# Substitutions in a minibinder against a Bacillales NUDIX hydrolase

The target was a NUDIX hydrolase from Bacillales.

Target sequence: MRTRGSAIIIQNDKVAVIKRVRNGDVYYVFPGGGVEHGETPEEATIREAYEELGVVISVIAPFIEVAYNGRQVYFLAQILKGEFGTGEGEEFQNNGNGRGTYEPMWIDLDLLSTLNIKPQEVAEVLHRKAAGTGLN

Starting binder: MTMVEKIKKFAEELLKKFEENSPDEILEAFKDFFAKNQDEMTIKDIQFFTQAPKLFLEYEYEYYFGDGGGGLKKAKKKLLKYLKQ

Here is the predicted structure of the unmutated complex.
Amino acid sequence: MRTRGSAIIIQNDKVAVIKRVRNGDVYYVFPGGGVEHGETPEEATIREAYEELGVVISVIAPFIEVAYNGRQVYFLAQILKGEFGTGEGEEFQNNGNGRGTYEPMWIDLDLLSTLNIKPQEVAEVLHRKAAGTGLN
Amino acid sequence: MTMVEKIKKFAEELLKKFEENSPDEILEAFKDFFAKNQDEMTIKDIQFFTQAPKLFLEYEYEYYFGDGGGGLKKAKKKLLKYLKQ
């Protein structure tokens, strides 16, 4: 099982996600990917944010860790520079090779429960905190 | 004390000891604060909290590597404004 690092980037009551359309299914994931050899989960998260979103992020702290086909660590992060949506996403959106599309976007936190977010556990934590209950 | 007040107090104390901490120690302090307090934070608290690390790092950069011009004053002003909002 390979460890994955992903970013939780929250601005203006929205969270950064990547919309995926694959084989007629629409779902949303957080920016991130598998940890490569010689890399920490933080480093993987930073690398993937640049590749997928076109931004340089600062990782502030571990936020949520889940067990799903191995360890997945979600880091609270902040954009330092770059323009959201300008990464290598052009290649992810382009040619419909049956693998689907990748579209970075900002989603209202109060709408997360209406979307097919993977993993659902992380979306649930964010939604509860947006409602002001403070539950994790 | 509200969570915003806790965050401000933490950041003010960190600023008072600014010269005693490296960039890594500053970031570790924010990480430790979040680890201890995240269960009590709403999204609004988190959004307020996440503004601070960047402000501290910008101030430290200007403090040590700036040329003594307006950059340092601007960075300090941003940080003090954050603490007062």

All structures and outcomes here were computed predictions, and none was tested by experiment.

## F34->L and D39->N

In binder helix 2, F34 rested against target A61, F63 and L76, while D39 hydrogen-bonded to target N136. Replacing both gave a variant far inferior to the start by the score. It could not be placed reliably on the target. Leucine may have been too small to replace the ring, though the two substitutions were not separated.

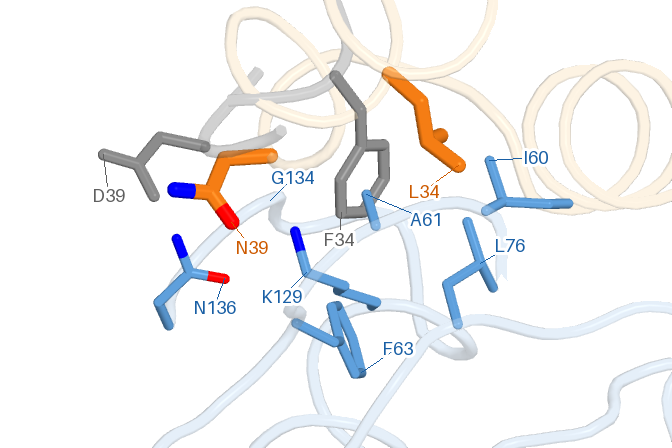
F34->L and D39->N laid onto the earlier pose near target A61, F63, L76 and N136, with old side chains gray, new ones orange and target residues blue. Dashes in these pictures mark polar contacts in a single prediction; the text goes by what most predictions agree on, which may be fewer bonds.

## F34->M and Q47->H

F34 changed again, now alongside helix 3 residue Q47, which touched target I10 and hydrogen-bonded to D13 and the backbone of N12 and D13. By the score, this pair was far inferior to the start. No dependable binding mode emerged, perhaps because a hydrophobic anchor and a polar one were disturbed together.

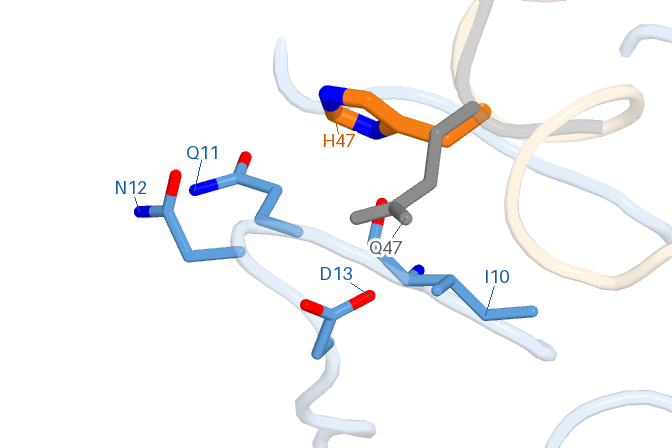
Q47->H laid onto the earlier pose beside target I10, Q11, N12 and D13.

## K54->Y

K54, in binder helix 3, lay against target Q78 and L80. Tyrosine left the score about level, and the start remained the running best. The ring kept only the L80 contact, suggesting that neither the positive charge nor the Q78 contact was essential here.

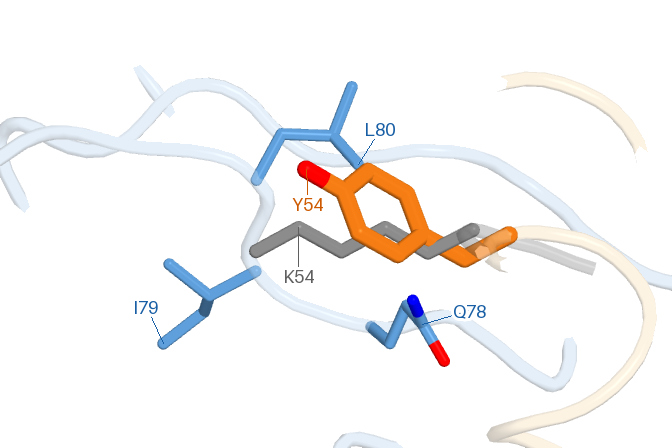
K54->Y beside target Q78, I79 and L80.

## D39->E and K54->E

This variant lengthened binder D39, the partner of target N136, and reversed the charge of binder K54 beside target Q78 and L80. It proved inferior by the score. Its placement was uncertain, so contacts could not show which substitution was responsible.

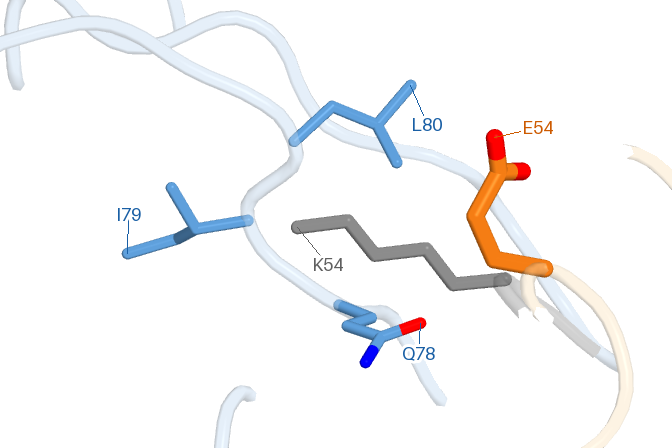
K54->E near target Q78, I79 and L80.

## Y61->V

Y61, farther along binder helix 3, had no stable contact with the target. The valine variant was superior by the score and became the running best. V61 made no steady contact either, but binder L57 now met target L80, while binder T50 lost its backbone hydrogen bond to target Q78. The benefit was presumably indirect, perhaps a small adjustment in how the helix sat.

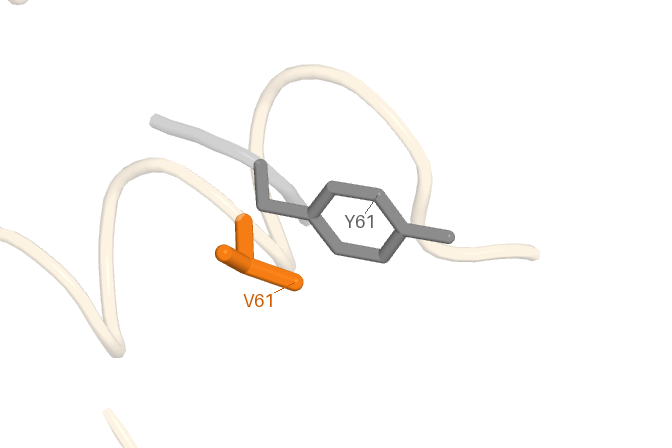
Y61->V, with no target residue near enough to draw.

## L57->F

L57, one helical turn from binder V61, had just come into contact with target L80. Phenylalanine here was superior by the score and was carried forward. It touched the same leucine, possibly offering it a broader hydrophobic face.

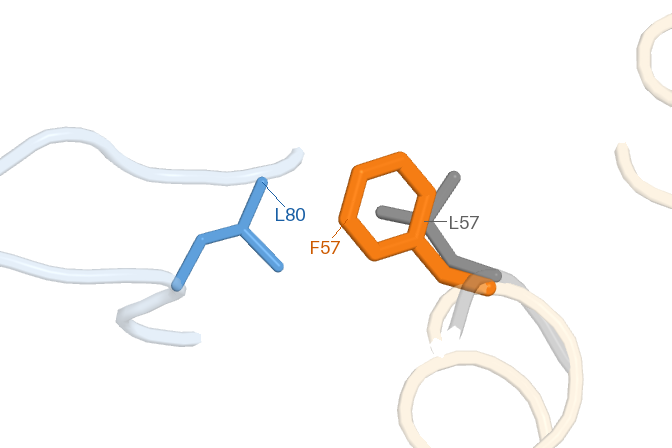
L57->F next to target L80.

## F34->H

Binder F34, seated against target A61, F63 and L76, was now changed alone. The score marked the result as far inferior to the running best. No reliable pose was found. This isolated the importance of position 34, where a smaller, more polar ring probably suited the hydrophobic patch poorly.

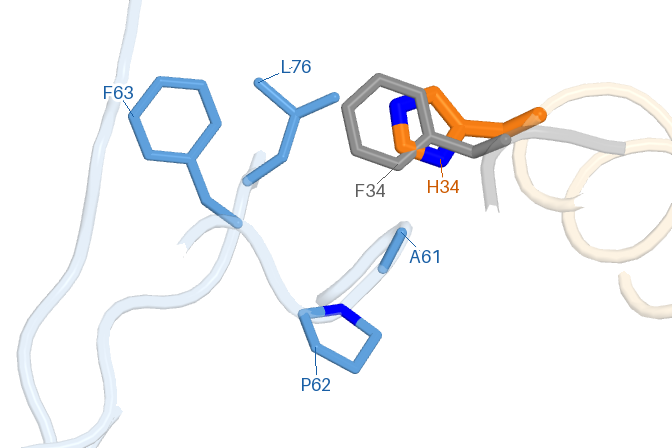
F34->H near target A61, P62, F63 and L76.

## Q38->F and F65->K

Q38, in binder helix 2, hydrogen-bonded to the backbone of target F63 and, through its own backbone, to target K129. F65, in helix 3, had no lasting target contact. Superior by the score, this variant became the running best. F38 kept the backbone bond and lay against target F63 and K129, although binder I46 lost its F63 contact. K65 remained off the interface. Aromatic packing was the likelier source of the gain, but neither substitution was tested alone.

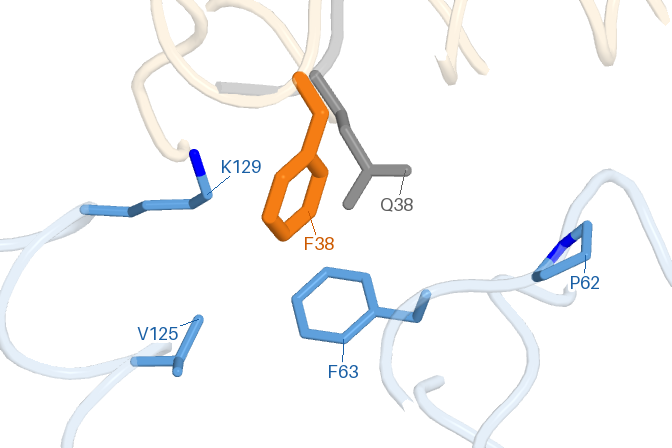
Q38->F among target P62, F63, V125 and K129.

## T50->S

T50, in binder helix 3, touched target I60 and L76. Serine was roughly equivalent by the score and was not kept. Lacking the methyl group, it reached only L76, while binder K54 gained a hydrogen bond to the backbone of target I79. The loss and gain may have offset each other.

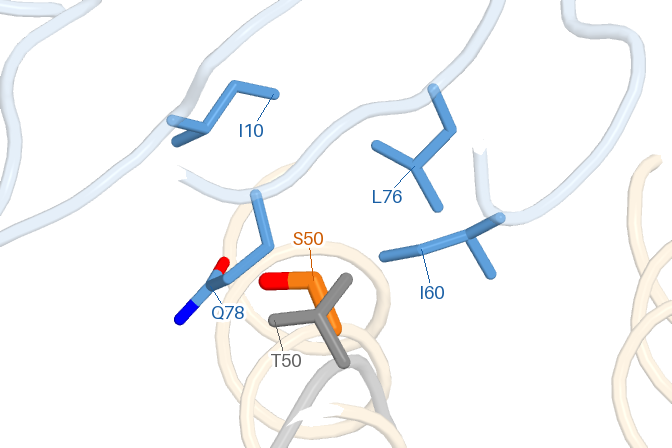
T50->S near target I10, I60, L76 and Q78.

## F38->K and I46->W

Binder F38 covered target F63 and K129, and I46, in helix 3, contacted target L76 and K129. Changing both made the design far inferior by the score. K38 only grazed K129, while W46 met target I10, I60 and L76. Other contacts rearranged: binder F34 traded target F63 for I60, and binder I43 lost target L109. Removing one ring probably cost packing, and the bulky tryptophan may have displaced its neighbours.

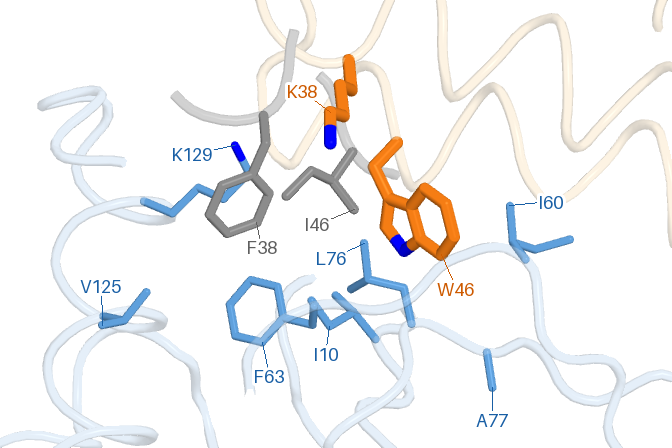
F38->K and I46->W with target I10, I60, F63, L76 and K129.

## F34->Y and F49->L

This variant added a hydroxyl to binder F34, beside target A61, F63 and L76, and shrank helix 3 residue F49, which touched target I60 and L76. The outcome was far inferior by the score. The binder shifted, with Y34 leaving the original patch to touch target P62 and hydrogen-bond to its backbone. L49 held no steady contact. The hydroxyl's need for a partner may have driven the move, though the lost ring at 49 could also have contributed.

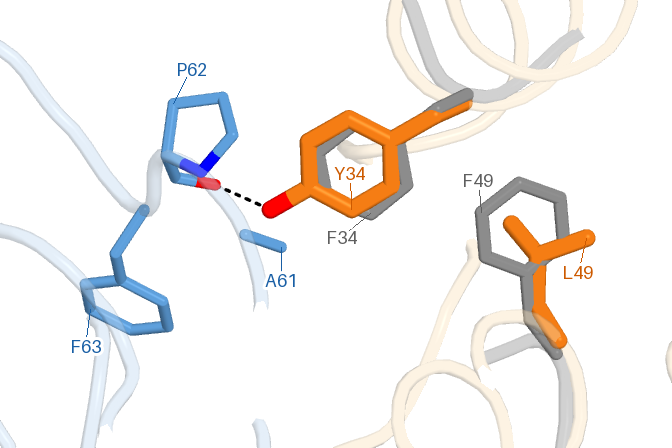
F34->Y and F49->L near target A61, P62 and F63, with the old binder laid onto the new pose.

## T50->I and P53->H

In binder helix 3, T50 contacted target I60 and L76, and P53 also touched I60. The double substitution came out superior by the score and became the running best. Both positions kept their partners and added target Q78, I50 through packing and H53 through a hydrogen bond. Isoleucine plausibly suited the hydrophobic surface, and removing proline may have steadied the helix, but their separate shares were unknown.

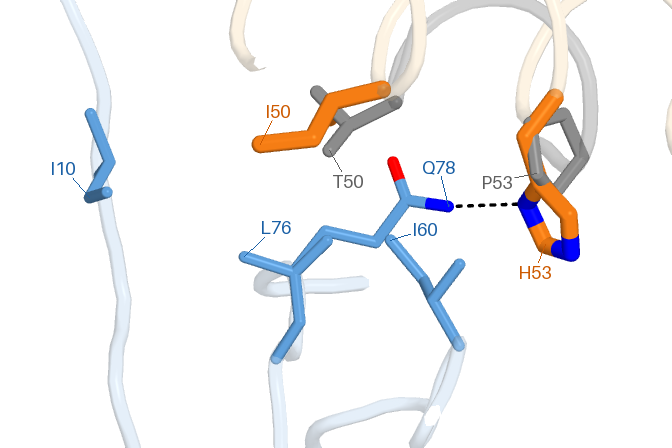
T50->I and P53->H beside target I10, I60, L76 and Q78.

## K31->G

K31, in binder helix 2, formed a salt bridge with target E42 and lay along A61 and P62. By the score, glycine was inferior. It merely brushed target I60 and A61. Losing the charge pair and side-chain packing was the likely cause, and glycine may also have loosened the helix.

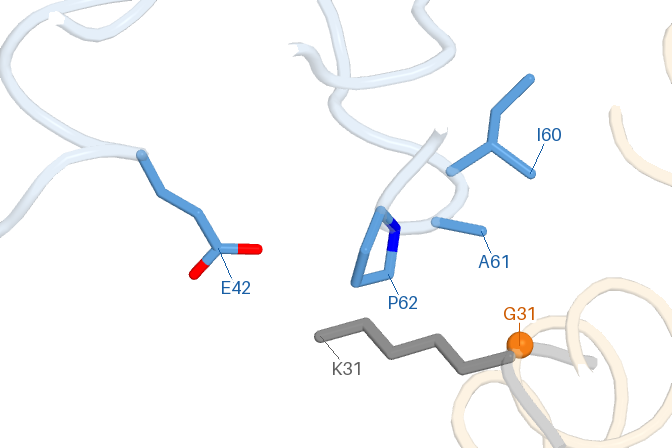
K31->G near target E42, I60, A61 and P62.

## E12->R and F49->L

E12, in binder helix 1, had no regular target partner, whereas binder F49 touched target L76. This variant was inferior to the running best by the score. Neither new residue engaged the target steadily. As before, leucine seemed too short at position 49, although an effect of the charge reversal could not be excluded.

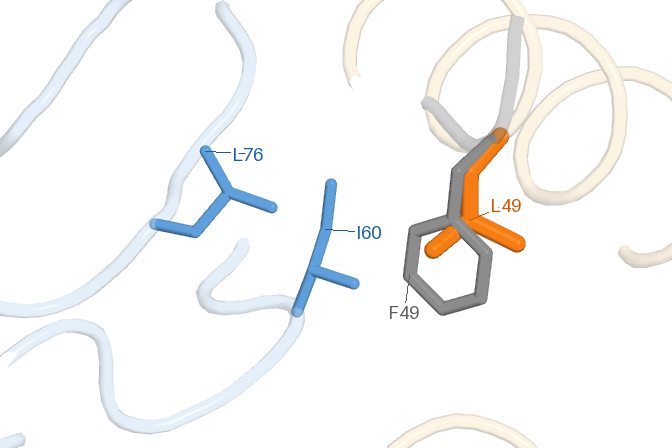
F49->L near target I60 and L76.

## F10->R and K31->G

Binder F10, in helix 1 and off the interface, was replaced together with K31, the salt-bridge partner of target E42. The pair gave an inferior design by the score. G31 again made only glancing contact, R10 made no steady contact, and binder I43 lost target I10. Because K31->G had been unfavorable alone, the role of F10->R remained unclear.

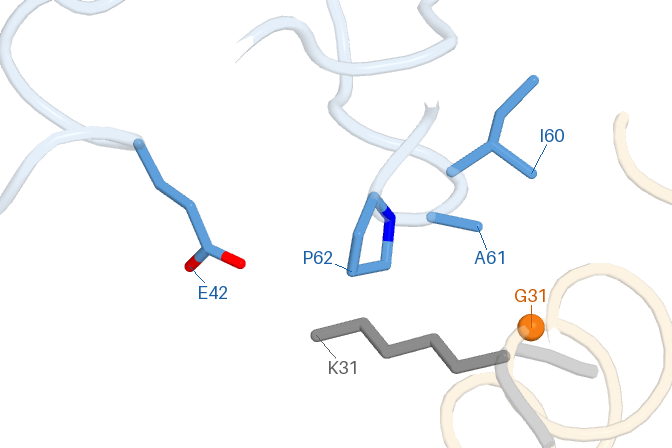
K31->G with target E42, I60, A61 and P62.

## T42->L and Q47->H

T42, in the binder loop before helix 3, touched target G132, and binder Q47 hydrogen-bonded to the target's N12–D13 loop. The variant was inferior by the score and was dropped. L42 added contact with target K129. H47 touched target I10 and Q11 and still bonded to D13, but the bonds to the target backbone disappeared. Binder I46 and F49 also lost packing. Histidine probably could not reproduce the glutamine amide's geometry, though L42 may have shared the blame.

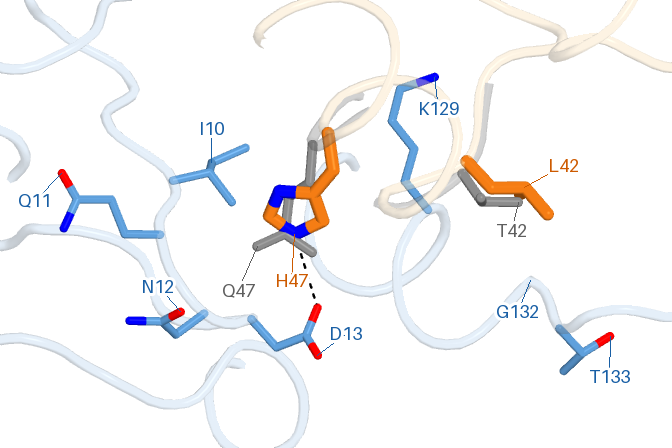
T42->L and Q47->H with target I10, Q11, N12, D13, K129 and G132.

## The final design and what the predictions favored

The best design overall: MTMVEKIKKFAEELLKKFEENSPDEILEAFKDFFAKNFDEMTIKDIQFFIQAHKLFFEYEVEYYKGDGGGGLKKAKKKLLKYLKQ

It carried Q38->F, T50->I, P53->H, L57->F, Y61->V and F65->K. It was far superior to the start by the score, and its interface was predicted with confidence.

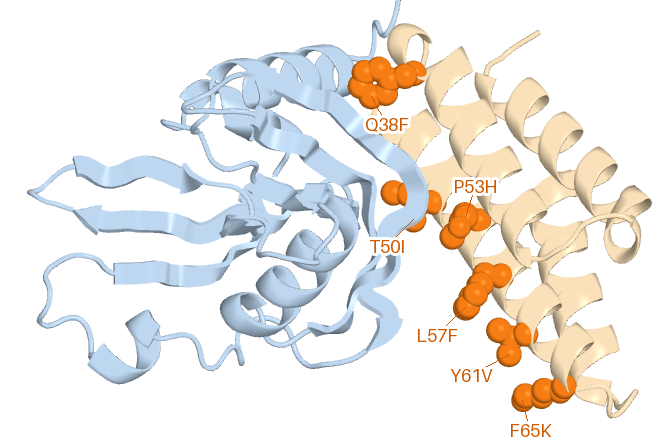
The final complex, with the target pale blue, the binder pale orange and side chains differing from the start as orange spheres.

The predictions favored a hydrophobic binder face over the target's strands. Binder F34 covered target A61, F63 and L76, and binder F38 covered target F63, V125 and K129. From helix 3, I46, F49 and I50 gathered around target L76, while I43 met target I10, L109, K129 and A130. Farther along, F57 and V61 were favored, although neither held a steady contact in the final model.

Polar contacts framed this face: binder K31 with target E42, binder Q47 with target N12 and D13, and binder H53 with target Q78. The binder backbone at 38, 41 and 43 hydrogen-bonded to target K129.

Above all, the predictions favored keeping phenylalanine at binder position 34, and they argued against glycine at 31. On the weaker evidence of paired substitutions, they also disfavored lysine at 38, tryptophan at 46, histidine at 47 and leucine at 49.